The target is the polymer-forming cytoskeletal protein from Leptonema, possibly a single domain of it.

Target sequence: MAVNLNQTLLGPKTVLRDNTVFVDEKLIIEGQVFARKIDAGNNPVIIGAGAEVIVETEILGSEIVVLGRVKGELKAKNEIIVSEKGSVEGNLTAPKIKLDPTASVSGVLRH

Starting minibinder sequence: SELKLKLKVLPEGESEELIRYAILDEDGKLSLSKSEDDPDVVVPIELDNFSKVSKIGDGKPAKEIMELARLIVEKMSEDYKNVELLSIEVKPAN

Predicted starting complex, target first:
Amino acid sequence: MAVNLNQTLLGPKTVLRDNTVFVDEKLIIEGQVFARKIDAGNNPVIIGAGAEVIVETEILGSEIVVLGRVKGELKAKNEIIVSEKGSVEGNLTAPKIKLDPTASVSGVLRH
Amino acid sequence: SELKLKLKVLPEGESEELIRYAILDEDGKLSLSKSEDDPDVVVPIELDNFSKVSKIGDGKPAKEIMELARLIVEKMSEDYKNVELLSIEVKPAN
């Protein structure tokens, strides 16, 4: 595995509180984010196993991978993956949605 | 929508675990495949009741998808010793 030089990493001790978070590159969240909206453009959003993300409206990206906890609407251009023990309180919208058997999703799946 | 399950199974009398894909279409027809897109075994499974429940269109609750996956695994366990669900994939039927 290699670190992409064009990425934003919010480390596990980070707490971000903001209105709209726009990041036009791969976004990796290992800490806590409380925002109105997260928009990664046409880039992936990775919500790490220890992360907690709460958005008032939506998280946007090309792909969204959830290993941690998310509350809000997830909208991915290509795919949403809720991995082992990942948790989403909200709806998932993407052409392809992949769930681990241990994942927890309280909303609906949409295309 | 099409529901695709990735399964790890151990056929009765075998020592090697195998990967299989169970694909449930919008009409409730279940097929079983060795590869993700190339079914080579037709499973004559009557799942019409599932198709009636699952035909709510776009916006199907995730809990219903997870329960349907559980029921498919239960059905597959009639023919295989160890059926382990590895992933659940939902996509539009094209």
């Amino acid at each position: 595995m290699a670190v992409n030089l064009n990425q934003t990493l919010l480390g596990p001790k980070t707490v971000l509180r903001d209105n709209t978070v726009f990041v036009d590159e791969k976004l990796i969240i290992e800490g806590q984010v409380f925002a109105r909206k997260i928009d990664a453009g046409n880039n992936p959003v990775i919500i790490g196993a220890g992360a907690e993300v709460i958005v008032e409206t939506e998280i946007l990206g090309s792909e969204i991978v959830v290993l941690g906890r998310v509350k809000g609407e997830l909208k991915a251009k290509n795919e949403i993956i809720v991995s082992e023990k990942g948790s989403v309180e909200g709806n998932l919208t993407a052409p392809k949605i992949k769930l681990d058997p241990t994942a927890s999703v309280s909303g609906v799946l949409r295309h | 929508s099409e529901l695709k399950l990735k399964l790890k199974v151990l056929p009765e009398g075998e020592s090697e675990e195998l990967i299989r894909y169970a694909i449930l279409d919008e009409d409730g027809k279940l097929s079983l495949s060795k590869s993700e897109d190339d079914p080579d075994v037709v499973v004559p499974i009557e799942l019409d009741n599932f198709s009636k429940v699952s035909k709510i269109g776009d916006g199907k609750p995730a809990k219903e998808i997870m329960e349907l996956a559980r029921l498919i695994v239960e059905k597959m366990s009639e023919d295989y010793k160890n059926v382990e669900l590895l992933s659940i994939e939902v996509k539009p039927a094209n």

Every structure and outcome here is computed, and none is measured in an experiment.

What happens when the binder's glycine 59 is changed to aspartate, leucine 86 to isoleucine and isoleucine 88 to tyrosine?

Result: Predicted binding is greatly reduced. Asp59, in a loop, forms a salt bridge with target Arg110 but loses glycine's backbone hydrogen bond to target Leu109, and neighbouring Asp58 loses its bond to target His111. In the binder's fourth strand, Ile86 remains peripheral, while Tyr88 keeps the backbone bond to target Leu99 and packs against it. Loop distortion or tyrosine's bulk could be responsible.

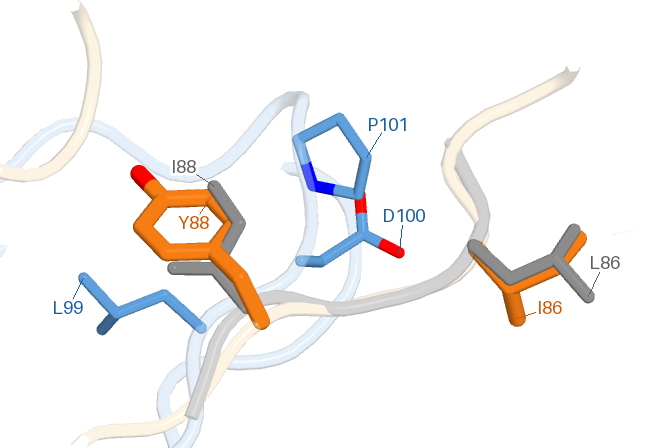
Isoleucine 88 to tyrosine and leucine 86 to isoleucine near target Leu99, Asp100 and Pro101, with old side chains gray, new ones orange and target residues blue. Dashes in these pictures mark polar contacts in a single prediction; the text goes by what most predictions agree on, which may be fewer bonds.

How does the starting design respond to aspartate 58 to histidine, leucine 86 to tryptophan and glutamate 89 to alanine?

Result: This variant is predicted to bind more weakly. Asp58 lies against target Arg110 and hydrogen-bonds to the backbone of target His111, whereas His58 makes no lasting contact. Ala89 gives up glutamate's packing on target Lys96, and Trp86 stays marginal. Removing acidic side chains beside basic target residues may contribute.

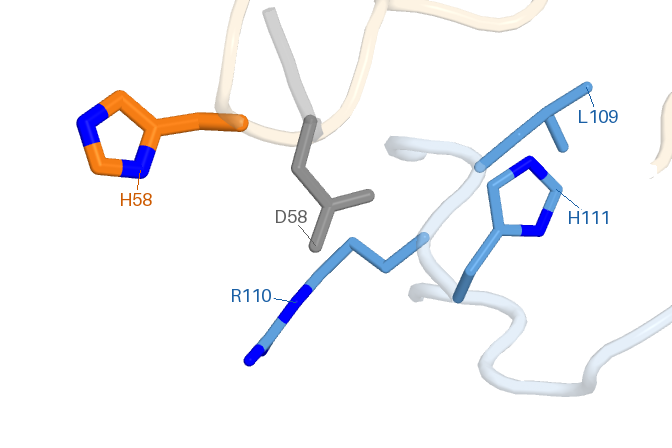
Aspartate 58 to histidine, with target Leu109, Arg110 and His111.

What about proline 61 to tryptophan, leucine 86 to asparagine and isoleucine 88 to tryptophan?

Result: There is a large predicted loss. The variant cannot be placed reliably on the target, so its contacts are unknown. In the starting design, loop residue Pro61 rests on target Val108 and Ile88 pairs with target Leu99. Tryptophan may be too large at either site.

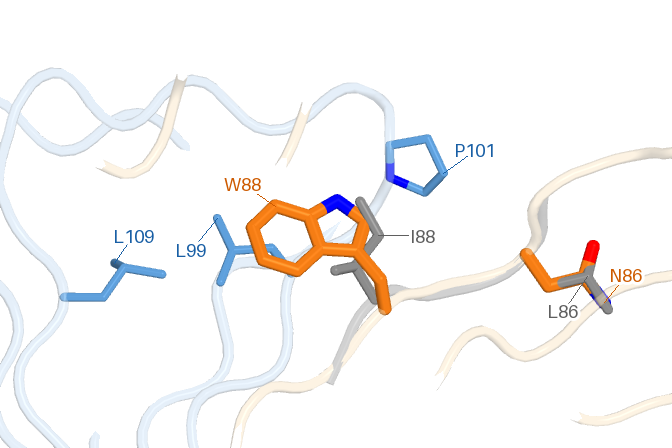
Isoleucine 88 to tryptophan and leucine 86 to asparagine, with target Leu99, Pro101 and Leu109.

What follows from lysine 60 to isoleucine, leucine 85 to phenylalanine and valine 90 to threonine?

Result: The combination is expected to reduce affinity. Ile60 retains the backbone bond to target Leu109, and Phe85 sits on target Pro101 as leucine does. Thr90 still pairs with target Ile97 but loses valine's packing on Leu109. Binder Gly59 and Ala62 also lose contacts with Leu109, and Asp58 its bond to target His111. Threonine's hydroxyl may suit this hydrophobic patch poorly, though it is not tested alone.

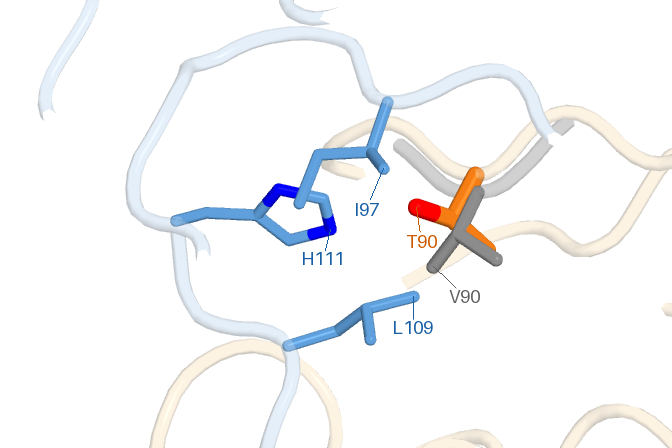
Valine 90 to threonine, with target Ile97, Leu109 and His111.

What does glutamate 89 to isoleucine do by itself?

Result: Predicted binding is unchanged. Ile89 keeps the strand's packing on target Lys96 and also reaches target Lys98, while binder Glu36 gains a salt bridge with Lys96. A negative charge at 89 thus appears dispensable, perhaps because isoleucine can lie along the lysines' hydrocarbon stems. The starting design remains the best design so far.

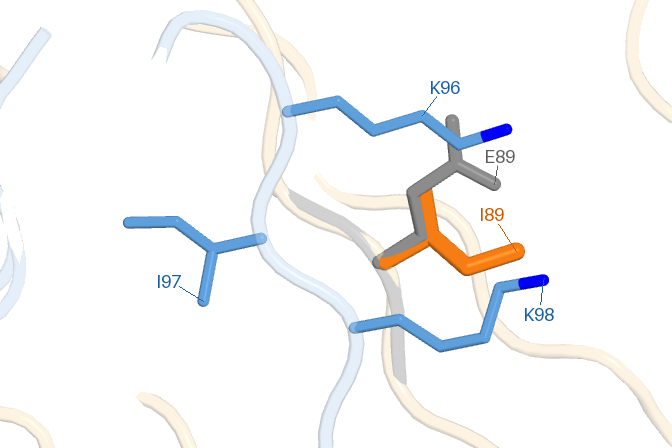
Glutamate 89 to isoleucine, with target Lys96, Ile97 and Lys98.

How does leucine 85 to aspartate fare?

Result: The substitution is predicted to be harmless, without improving anything overall. Asp85 packs on target Pro101 just as leucine does, and binder Ile88 gains packing on target Leu99. Tolerance of a charge suggests that position 85 is partly exposed to water. The substitution is not kept.

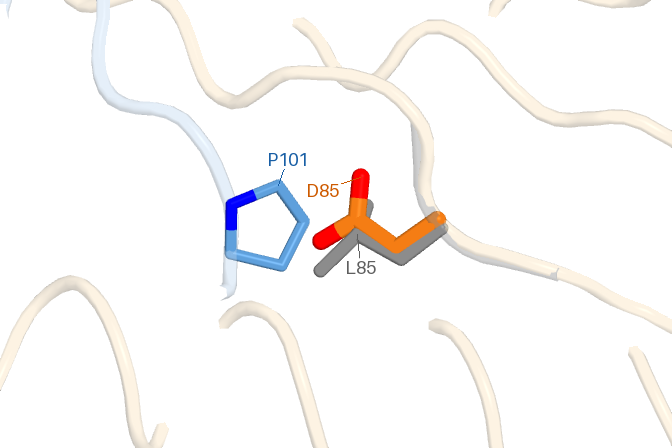
Leucine 85 to aspartate, beside target Pro101.

What is the effect of glycine 59 to serine, alanine 62 to isoleucine and glutamate 89 to arginine?

Result: Predicted binding is reduced. Ser59 loses the backbone bond to target Leu109, and binder Asp58 its bond to target His111. In the first helix, Ile62 keeps alanine's contacts with target Val105, Gly107 and Leu109 and adds target Leu92 and Val108. Arg89 forms a salt bridge with target Glu79 but brings positive charge close to target Lys98. Repulsion or the altered loop may outweigh the added packing.

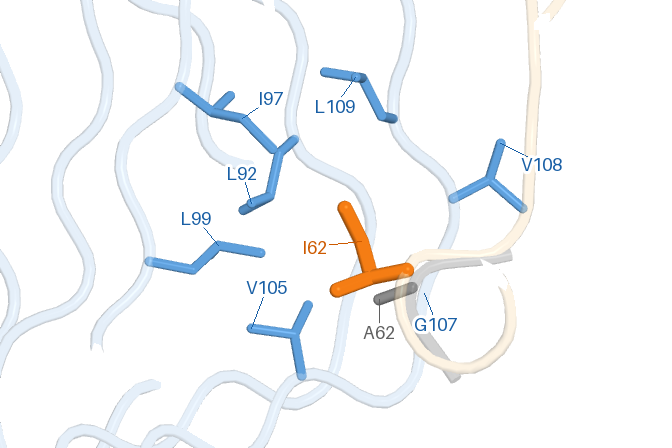
Alanine 62 to isoleucine, among target Leu92, Val105, Gly107, Val108 and Leu109.

Does lysine 60 to threonine make a difference?

Result: Predicted affinity stays about the same. Both residues hydrogen-bond to target Leu109 through the backbone, which probably explains why this loop position can exchange a long, charged side chain for a short, neutral one. Lys60 stays.

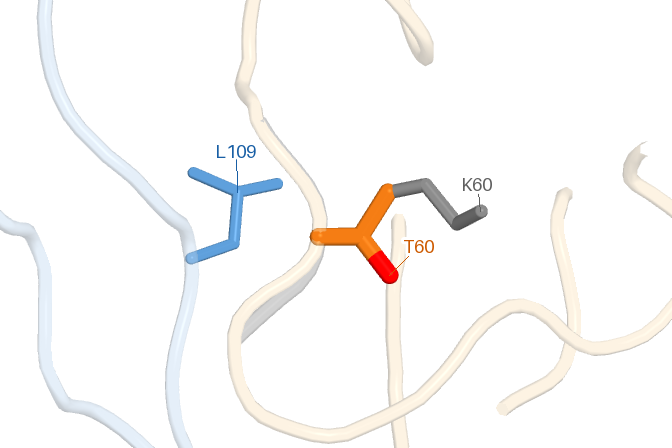
Lysine 60 to threonine, beside target Leu109.

What comes of lysine 60 to glutamate, isoleucine 88 to proline and valine 90 to glutamate?

Result: The variant is predicted to bind far more weakly, and no dependable bound arrangement emerges. The original residues make backbone bonds to target Leu109, Leu99 and Ile97, respectively. Proline lacks the amide hydrogen used in strand pairing, and Glu90 would put a charge where valine packs on Leu109. Either could plausibly disrupt the interface.

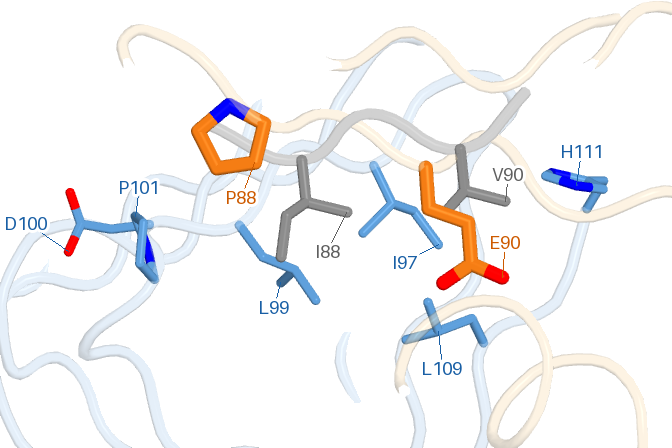
Valine 90 to glutamate and isoleucine 88 to proline, laid onto the earlier design's pose near target Ile97, Leu99 and Leu109.

How about leucine 86 to valine, serine 87 to asparagine and isoleucine 88 to valine?

Result: Together they leave predicted binding unchanged. Val86 remains peripheral, Asn87 packs on target Lys98 where serine only grazes it, and Val88 preserves the backbone bond to target Leu99. Binder Val90 takes over from Pro92 in contacting target His111, and binder Met66 leaves target Pro101. Valine, branched like isoleucine, seems to suit the strand. None of these substitutions is retained.

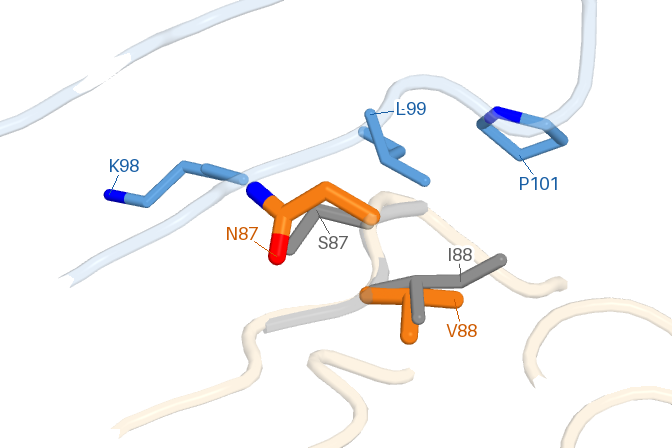
Isoleucine 88 to valine and serine 87 to asparagine, with target Lys98, Leu99 and Pro101.

What happens with proline 92 to isoleucine?

Result: Predicted binding is improved. Pro92, late in the fourth strand, packs only on target His111. Ile92 forms a backbone bond with target Pro95, packs on target Leu109, Arg110 and His111, and hydrogen-bonds to His111 through its own backbone. Binder Asn94 also engages His111, while binder Ser1 releases it. Restoring an amide hydrogen probably extends the strand pairing, with the side chain adding hydrophobic cover. This variant becomes the best design so far.

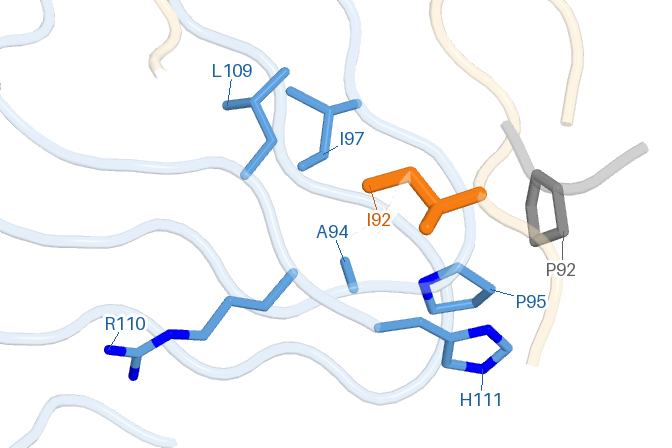
Proline 92 to isoleucine, with target Pro95, Ile97, Leu109, Arg110 and His111.

With Ile92 in place, what does lysine 91 to isoleucine do?

Result: No appreciable change in affinity is predicted. Either side chain packs on target Lys96, so removing the positive charge at this strand position appears to matter little. Lys91 is retained.

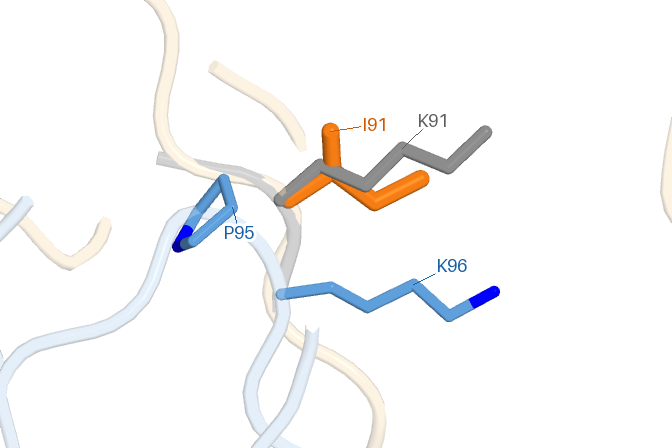
Lysine 91 to isoleucine, with target Pro95 and Lys96.

And serine 54 to proline?

Result: This is predicted to be harmless. Neither residue makes sustained contact with the target, and the binder's loop seems to accommodate proline's rigidity. With no advantage, the substitution is dropped.

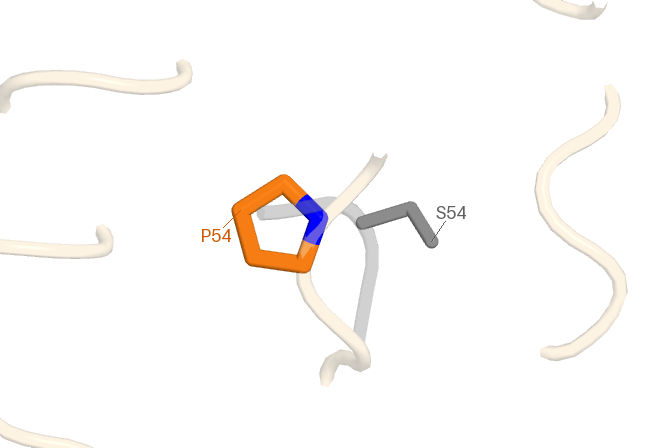
Serine 54 to proline, with no target residue near enough to be drawn.

How does the best design so far respond to glutamate 84 to lysine, leucine 85 to phenylalanine and isoleucine 88 to valine?

Result: The combination is expected to enhance affinity and is carried forward with Ile92. Position 84 stays clear of the target, Phe85 packs on target Pro101, and Val88 keeps the backbone bond to target Leu99 while losing isoleucine's packing there. Binder Arg70 gains a hydrogen bond to Pro101's backbone, and binder Ile56 replaces Pro61 against target Val108. However, binder Asp58 and Gly59 lose their hydrogen bonds to the target, and binder Lys8 approaches the like-charged target Lys98. The binder may settle differently, but these mixed changes single out no one substitution.

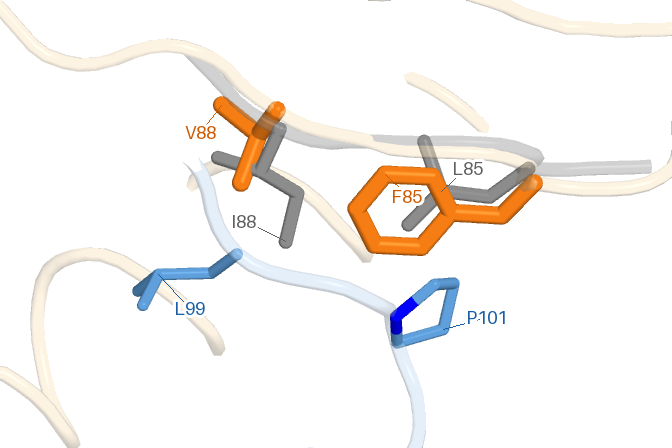
Isoleucine 88 to valine and leucine 85 to phenylalanine, with target Leu99 and Pro101.

On that background, what do lysine 63 to phenylalanine, leucine 86 to arginine and lysine 91 to tyrosine do?

Result: They are predicted to be very harmful. In the helix, Phe63 loses lysine's faint contact with target Val105 and Ser106. Arg86 stays peripheral, and Tyr91 still packs on target Lys96. Binder Glu89 shifts from Lys96 to target Lys98, and binder Ile92 replaces Asp58 against target Arg110. These modest shifts do not explain so large an effect.

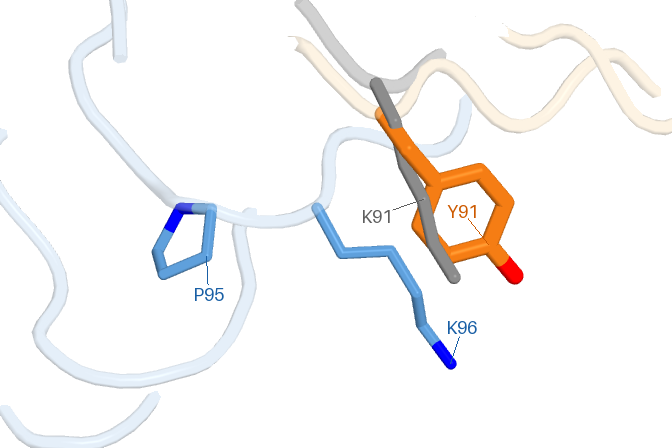
Lysine 91 to tyrosine, with target Pro95 and Lys96.

What is the outcome of phenylalanine 85 to tyrosine?

Result: This brings a predicted loss, so Phe85 stays. The ring still rests on target Pro101, but binder Arg70 loses its bond to that residue and binder Asp58 leaves target Arg110. Binder Lys63 and Met66 gain packing on target Ser106 and Ala103, respectively. Since aspartate is tolerated at 85 in the starting design, polarity alone is an unlikely cause; the hydroxyl's added reach may disturb its surroundings.

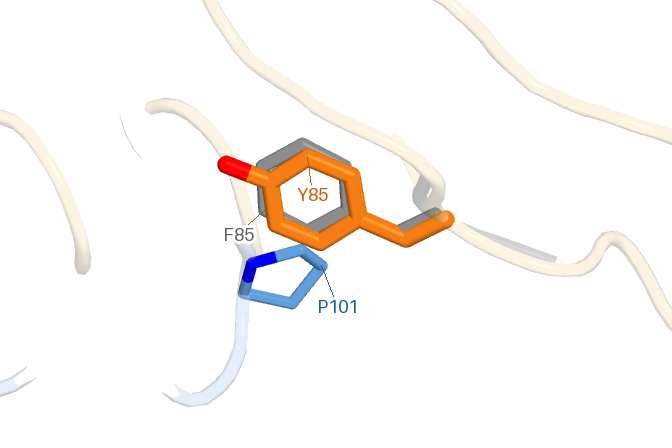
Phenylalanine 85 to tyrosine, beside target Pro101.

What does lysine 63 to arginine change?

Result: Predicted binding is essentially unchanged, and Lys63 is kept. Lysine brushes target Val105 and Ser106, and arginine only Val105, while binder Glu89 gains a salt bridge with target Lys96. Exchanging basic residues at the helix's edge of the interface seems to matter little.

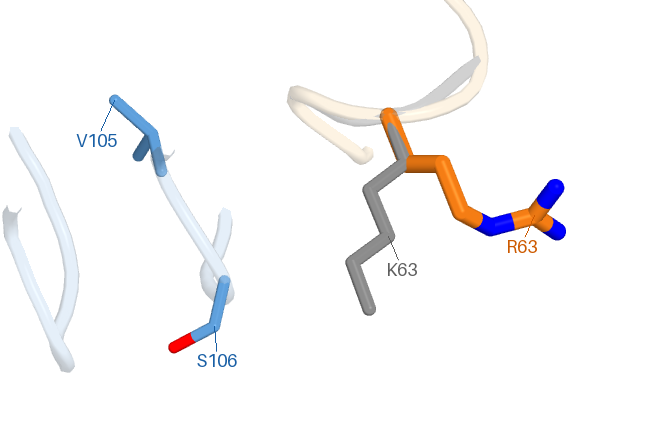
Lysine 63 to arginine, with target Val105 and Ser106.

The best design overall carries glutamate 84 to lysine, leucine 85 to phenylalanine, isoleucine 88 to valine and proline 92 to isoleucine. Its interface is confidently modelled, and it is predicted to bind more tightly than the starting design.

Final sequence: SELKLKLKVLPEGESEELIRYAILDEDGKLSLSKSEDDPDVVVPIELDNFSKVSKIGDGKPAKEIMELARLIVEKMSEDYKNVKFLSVEVKIAN

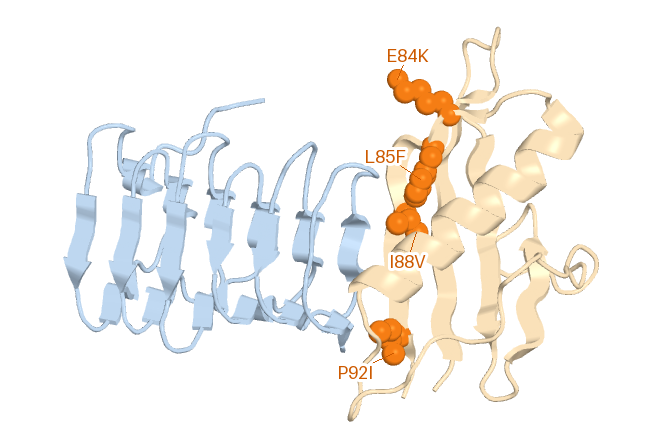
The whole final complex, with the target pale blue, the binder pale orange and side chains that differ from the start as orange spheres.

For this target, the predictions favor a binder strand that pairs with target Leu99 and Ile97 through positions 88 and 90 and continues to target His111 through position 92. Branched hydrophobic residues suit it: valine or isoleucine at 88, valine at 90 and isoleucine at 92, the only substitution that gives a predicted gain alone. On the other flank, the backbones of binder Lys60 and Ala62 bond to target Leu109 and Gly107. Binder Ala62, Ile65, Val90 and Ile92 cover Leu109 with nonpolar side chains, while Met66, Arg70 and Phe85 meet target Pro101. Positions 54, 60, 63, 89 and 91 each tolerate the single substitution tried there.

The predictions argue against proline at 92 and favor phenylalanine over tyrosine at 85. Aromatics or proline at 88, polar residues at 90 and replacements for Asp58 or Gly59 also warrant caution, although that evidence comes only from combined substitutions.